A helical minibinder on a Bartonella DUF2087 domain

The surface this binder covers belongs to a DUF2087 domain-containing protein from Bartonella. It is built mostly from helices, with nonpolar side chains lying among charged and polar ones, and the 92-residue binder lays two helices across it. Every structure and outcome described here comes from computational prediction, and none is a laboratory measurement.

Target sequence: MGKEALHKRNTRNSLISAMTSPTLRTVYAAIILGANNLSDILKHIDSNAKTIHKSINRLLNLGLIQNTKEGFQAIDTLWQALEDKNVRNMENLSDRHLETEEMLSKIAQAFQKEKIYSETKVSKICNLFTIDFARLRRTLVESGFLKRYASKYQRVR

Starting binder: SRRRSSSSSADSAADSDVEILLLVIMFFNIFGRYVRVLKKYLKVKDDADDDDDDDDDDKKKKKKKLKELEEELEDMIQVLGSLQRQLKQQAQ

Predicted complex (target, then binder):
Amino acid sequence: MGKEALHKRNTRNSLISAMTSPTLRTVYAAIILGANNLSDILKHIDSNAKTIHKSINRLLNLGLIQNTKEGFQAIDTLWQALEDKNVRNMENLSDRHLETEEMLSKIAQAFQKEKIYSETKVSKICNLFTIDFARLRRTLVESGFLKRYASKYQRVR
Amino acid sequence: SRRRSSSSSADSAADSDVEILLLVIMFFNIFGRYVRVLKKYLKVKDDADDDDDDDDDDKKKKKKKLKELEEELEDMIQVLGSLQRQLKQQAQ
């Protein structure tokens, strides 16, 4: 395993750690948006200062943010990787892997079983996963995860 | 390691790793979109607060835009929550 591959693995592990905590991901999002100090972060988060301070320290330890003269800032190289929509890579990887039973099941979990969706709403949700949202929507119905009735959709699995 | 031609459990473990990677990539891309939409929402909201001289048509247009962005944010939060739960289950 080369240094580049190990660095990308550590970056992914740090992001997963931050995203498994609602407070960590909200604090991280606030910092990305320019909240540079505890007071500004408190304006966006329904949490106390102690919890936010712990979250900031954890984000620092994970290497996702840094403390600068202007306050807390997201480390640009990691955020640039997040902002680069690698649409070509998703199309190359996701088309074949999205159509497996296991991946369709994981995508279907994004839909609530008790909710009825319009075609526009299903398409918007599918578009979060792939640029070819119409194919994904059709595949979810053909595989039996969604049921279509009179232009309405409902998760059934 | 994966150059060995075998249909053993090593192949099954590699398939599980690919699925985890795809979940991470999907979460990663959706979170980036969430931040970009949140940035747009806050900009539109700040604009609406600063324009006291707007006429009624401009206020309705801005209110409609804010509602559309709020709905998009809610959809992304729901999807991100689902992916987060699934990634947490995979870590166990």

Changes are always made in the binder, and target residues are identified as such. Each variant is built from and compared with the working design, the best one so far.

With R33->M + Q86->Y, the binder is predicted to bind much more weakly, and both changes are dropped. On the first helix, M33 still lies against target L128 but cannot make arginine's hydrogen bond to target N127. On the second, Y86 touches target K106 but loses glutamine's bond to its backbone. Either change could be responsible.

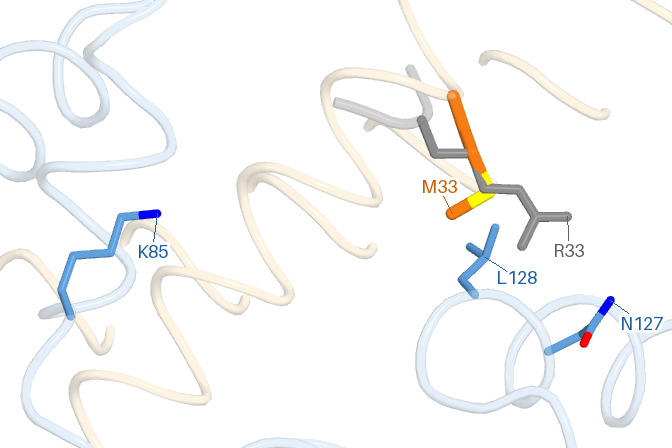
R33->M near target N127 and L128, with the old side chain in gray, the new one in orange and target residues in blue. The close-ups each come from a single predicted structure, whose polar contacts are dashed; some don't hold up in repeat predictions, and the text doesn't count them.

The modelled interface improves with L22->Q + Y34->F + Q84->M, which becomes the working design. Q22 keeps leucine's packing against target H97 and M103 and adds a hydrogen bond to the histidine. M84 gives up hydrogen bonds to target T20 and R25 but still rests on T20, while F34 has no stable partner in this model. The binder also shifts, so the gain cannot be assigned to one side chain.

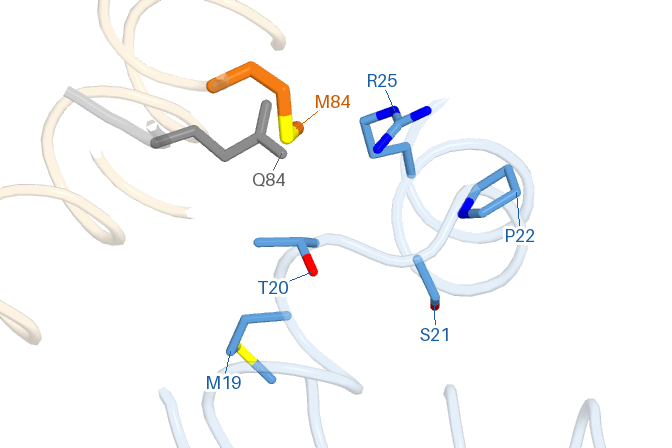
Q84->M beside target M19, T20 and R25.

M26->L + I77->Q is predicted to bind more tightly and is carried forward. The binder moves again, and L26 sits against target L93 and F129, where methionine met M103 and F129. On the second helix, I77 had no lasting contact, whereas Q77 hydrogen-bonds to target R25, T26 and the backbone of P22. An amide can both donate and accept hydrogen bonds, which plausibly suits this polar spot, though its effect is not isolated.

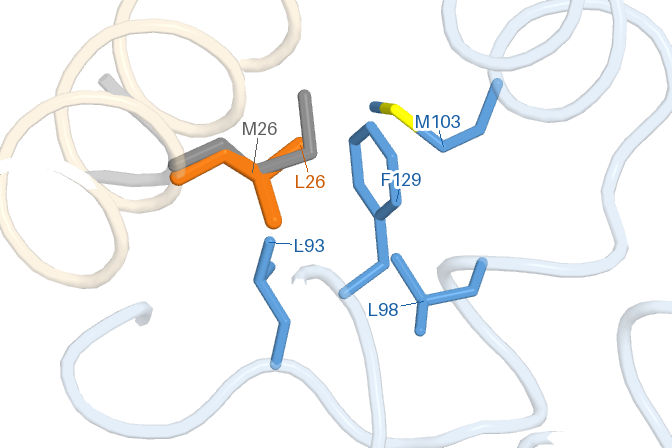
M26->L among target L93, L98, M103 and F129, with the old binder laid onto the new pose.

After F31->T + K39->V, the modelled interface deteriorates sharply, and the working design stands. The F31 ring had spread across target R25, Y28, A29 and I32; the small threonine instead meets target M19 and W79 in a shifted pose. V39 only grazes target L33, on which lysine's long chain had rested. Both changes probably remove useful nonpolar contact.

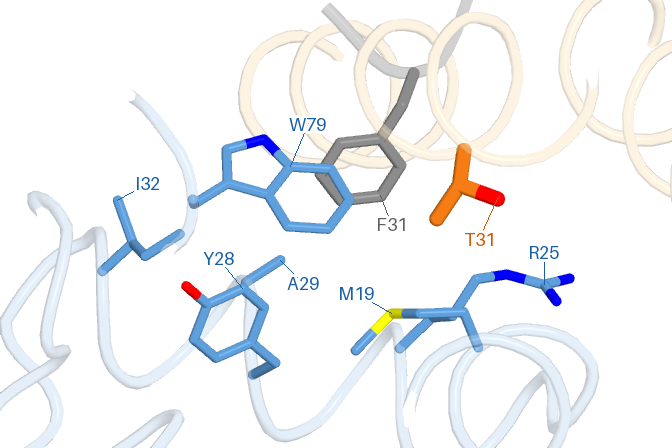
F31->T amid target M19, R25, Y28, A29, I32 and W79.

The variant L21->V + L38->E is predicted to bind more weakly and is set aside. Position 21 hardly meets the target with either residue. L38, however, had covered target A29 and L33, and glutamate holds neither. A carboxylate is a poor match for that nonpolar patch, making it the likelier cause.

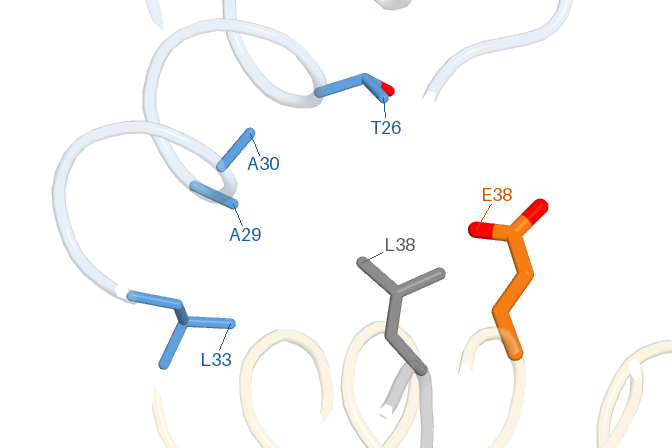
L38->E near target A29 and L33.

G32->R + R33->K + L42->M leaves predicted binding about the same and is not adopted. R32 just brushes target E83, and M42 lies on target H44 as leucine did. K33 keeps the packing on target L128 and hydrogen-bonds to the backbone of target N127 and L128. Set beside the earlier methionine, this suggests that position 33 wants a long, positively charged hydrogen-bond donor.

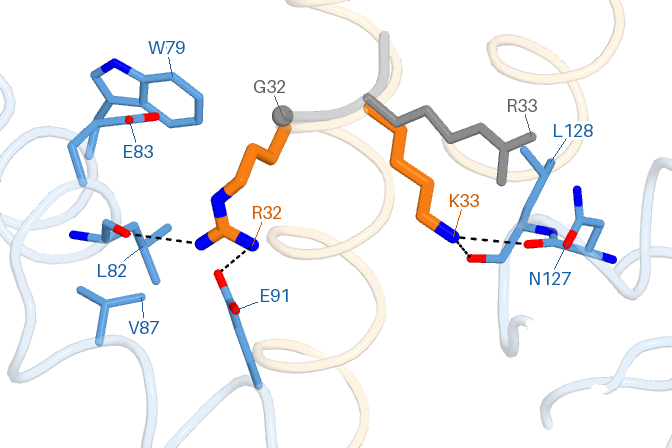
R33->K and G32->R with target W79, E83, N127 and L128.

Tighter binding is predicted for V24->F + G32->R + L80->M, and all three changes enter the working design. V24 had touched the acidic target E83, whereas the larger F24 reaches target R12 and I16, whose carbon chains offer a ring somewhere to lie. R32 now packs against target W79, which glycine did not reach, and M80 keeps leucine's contact with target R25. Since G32->R brought no gain in its earlier combination, F24 is an attractive but unproven explanation.

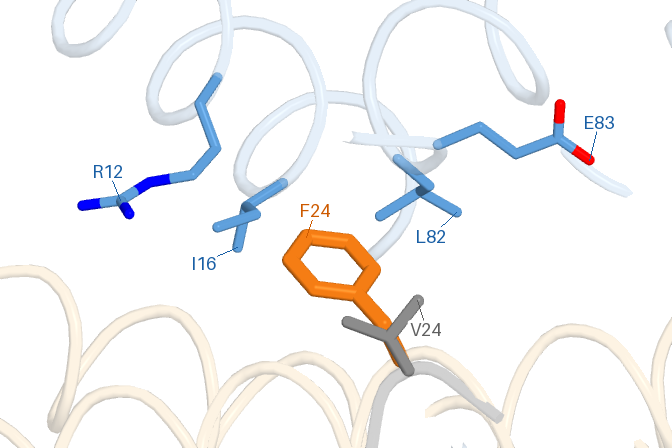
V24->F among target R12, I16, L82 and E83.

The modelled interface holds level with D11->A + I25->A + I30->V, so the working design stays. Position 11 makes no regular contact, and V30 still covers target L128. A25 loses isoleucine's packing on target M90 and L93 and touches target N86 instead, with no evident net cost.

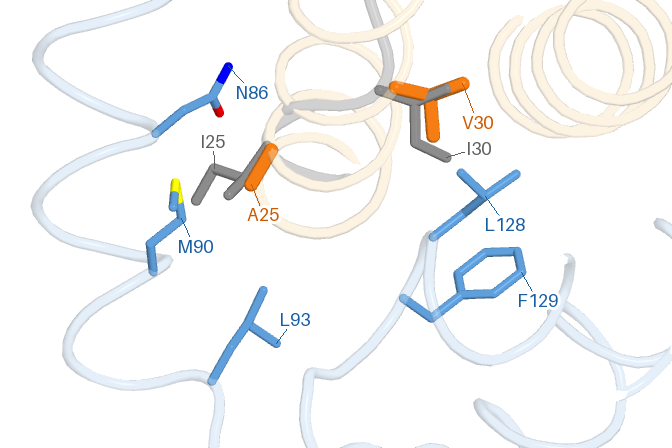
I25->A and I30->V near target N86, M90, L93 and L128.

For S9->T + E19->D + Q78->E, predicted binding is essentially unchanged, and nothing is kept. Position 9 stays clear of the target. The shorter D19 loses the salt bridge to target K106 and lies near the like charge of target E102, while E78 loses the hydrogen bond to target Q112. Neither polar link seems essential, perhaps because water competes for such groups.

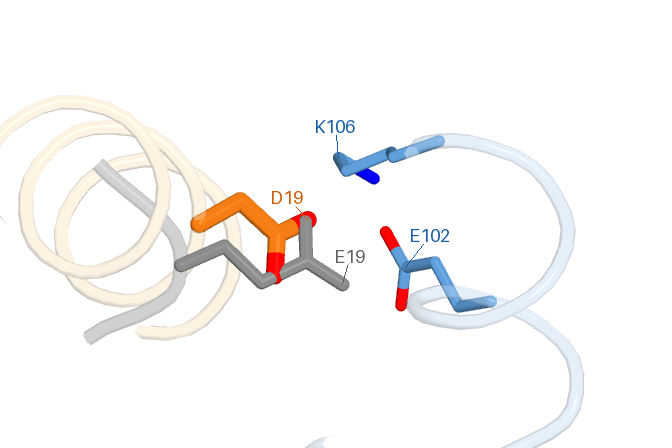
E19->D near target E102 and K106.

F28->P + V35->L + L42->M is predicted to bind more weakly and is discarded. L35 and M42 keep their predecessors' partners, target A29, I32 and L33 for the first and H44 for the second. F28 had packed against target L78, W79 and L82, but P28 loses both leucines. Proline also lacks the backbone hydrogen a helix relies on, so it is the main suspect.

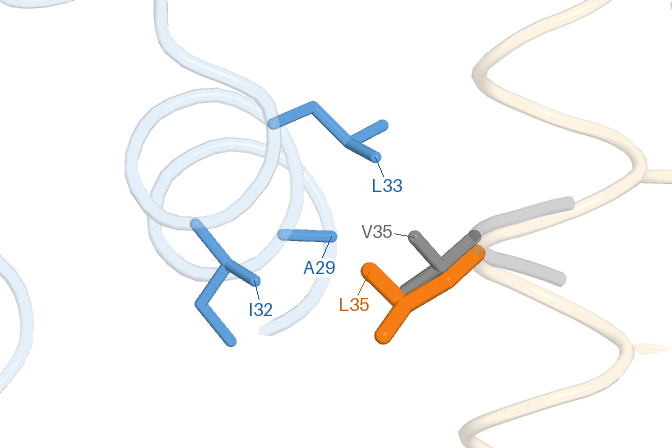
V35->L against target A29, I32 and L33.

D46->R + L87->I makes no appreciable difference to the modelled interface and is left out. D46 only skimmed target H44, and the arginine finds no steady partner. I87 rests on target I16 as leucine did, an exchange between nonpolar residues of equal size.

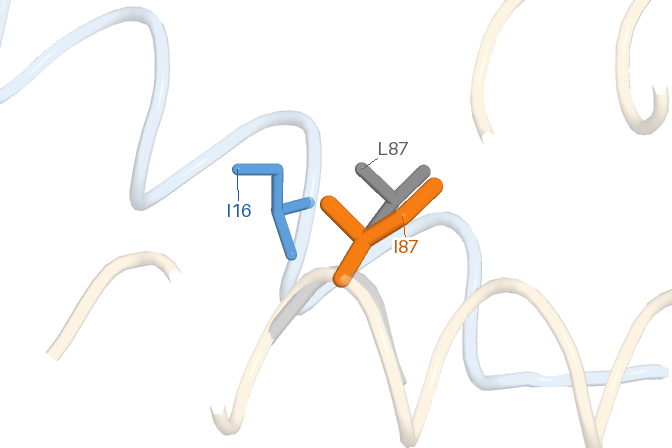
L87->I beside target I16.

With L38->V + K39->V + M84->R, much weaker binding is predicted, and the working design is retained. Neither valine holds target L33, and V38 also loses target A29. R84 keeps target T20 but leaves target M19, bringing a charge where methionine had packed. Each change at 38 or 39 has accompanied a decline, which suggests that reach matters here as well as nonpolar character.

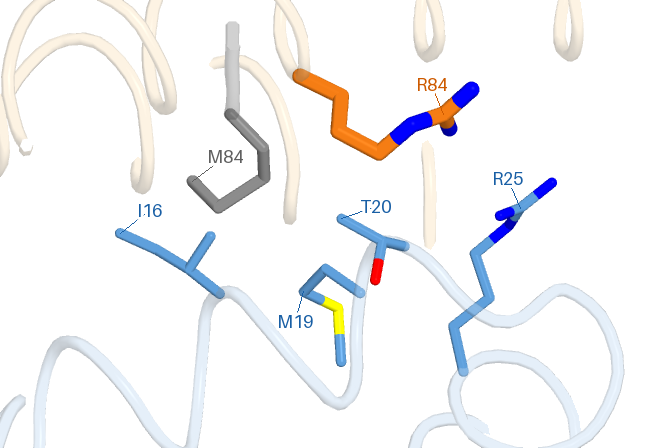
M84->R near target I16, M19, T20 and R25.

Predicted binding stays much as it was with E71->I + Q86->G + K88->R, which is not taken up. I71 forfeits a salt bridge to target K121, and G86 gives up the backbone hydrogen bond to target K106 and the packing on target Q109. R88 gains contact with target I16, which may compensate. Tolerance of glycine at 86 hints that the earlier R33->M + Q86->Y suffered from the methionine or from tyrosine's bulk, more than from losing glutamine.

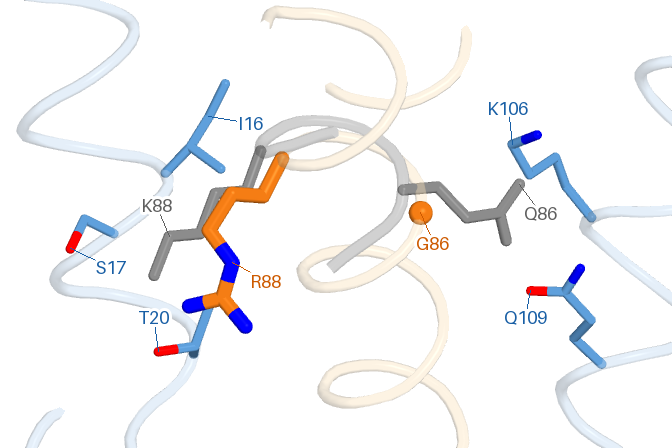
Q86->G and K88->R with target I16, K106 and Q109.

E19->D + F28->L + S82->A yields a modelled interface of similar quality, and the working design remains. D19 again loses the bridge to target K106. A82 keeps its contact with target A110 without serine's hydrogen bond to the backbone of target Q109. L28 retains only target L78 of the ring's partners, so a smaller nonpolar residue that suits a helix appears to be enough there.

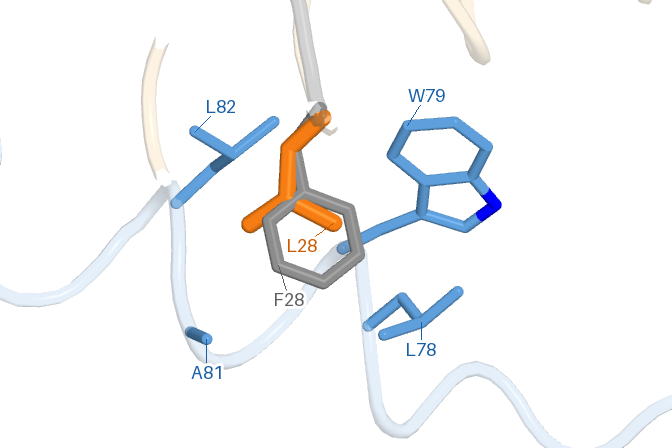
F28->L beside target L78, W79 and L82.

The pair V18->R + E19->D has no clear effect on predicted binding and is passed over. Unlike valine, R18 reaches the target, forming a salt bridge with E102. D19 this time keeps the bridge to target K106, though it also sits near that same glutamate. The added charge pair brings no net benefit.

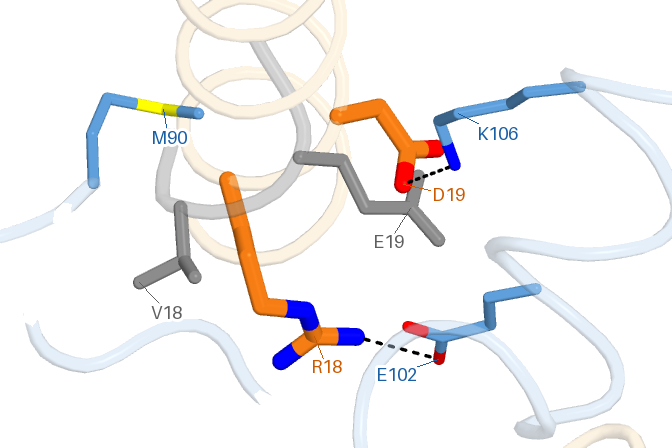
E19->D and V18->R near target E102 and K106.

Under L23->E + S82->H + M84->H, the modelled interface deteriorates, and the changes are rejected. E23 adds a salt bridge to target K106, on which leucine had simply packed. H82 keeps serine's contacts and also leans on target Q109, while H84 adds packing and a backbone hydrogen bond at target I16. Elsewhere, binder I25 loses target M90 and binder F27 loses target R25. The new contacts do not explain the decline, though partly burying polar groups may carry a cost.

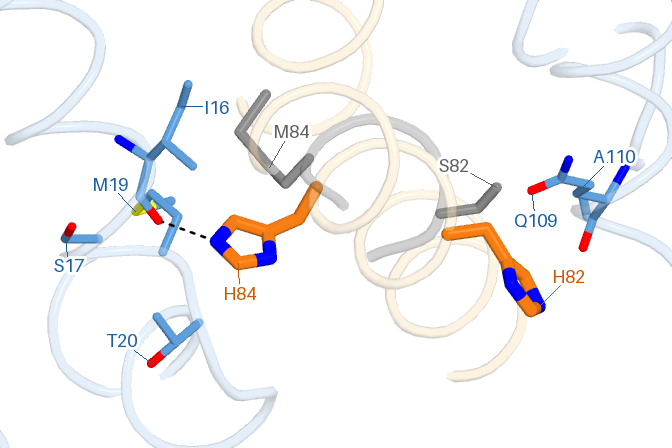
M84->H and S82->H with target I16, M19, T20, Q109 and A110.

L23->K + F34->R + L83->F is predicted to bind far more weakly and is not retained. K23 hydrogen-bonds to target Q109 but puts a positive charge beside target K106. R34 loses the contacts with target T26 and A29 that F34 makes in the working design. F83 packs on target A110 and F129, where leucine barely reached F129, and its bulk may contribute to the shift in pose. The causes cannot be separated.

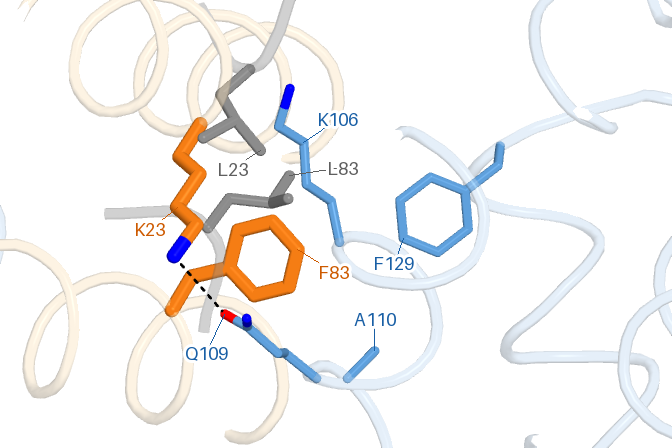
L83->F and L23->K near target K106, Q109, A110 and F129.

The best design overall carries L22->Q + V24->F + M26->L + G32->R + Y34->F + I77->Q + L80->M + Q84->M. It is predicted to bind much more tightly than the starting binder, and its interface is modelled with confidence.

Final binder: SRRRSSSSSADSAADSDVEILQLFILFFNIFRRFVRVLKKYLKVKDDADDDDDDDDDDKKKKKKKLKELEEELEDMQQVMGSLMRQLKQQAQ

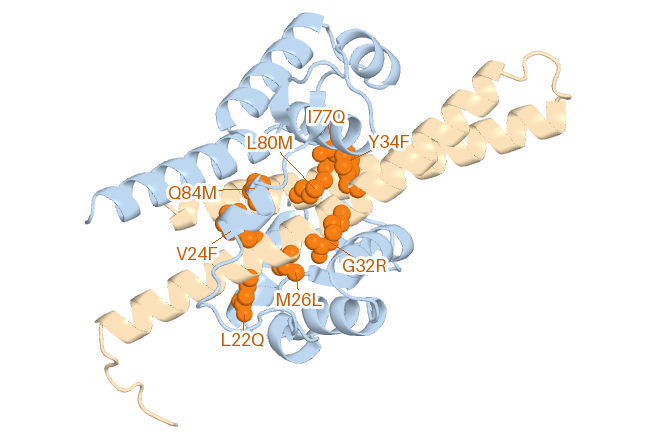
The final complex, with the target in pale blue, the binder in pale orange and side chains that differ from the start as orange spheres.

The predictions favor broad nonpolar coverage from the first helix, bearing in mind that every change was tested alongside others. Binder F31, F34, V35, L38 and the long chain of K39 cover the target helix running from R25 to L33. Binder F24 lies on target R12 and I16, L26 on target L93 and F129, and phenylalanine or leucine at 28 on target L78. From the second helix, V79 meets target A110, L128 and F129, and M84 meets target M19 and T20.

The favored polar residues are arginine or lysine at 33, bonded to target N127, and glutamine at 77, bonded to target P22, R25 and T26. Salt bridges from positions 18, 19 and 71 appear to matter little. The predictions argue against shortening 31, 38 or 39, placing a charge at 23, 34, 38 or 84, putting proline at 28, and crowding 82, 83 or 86 with rings.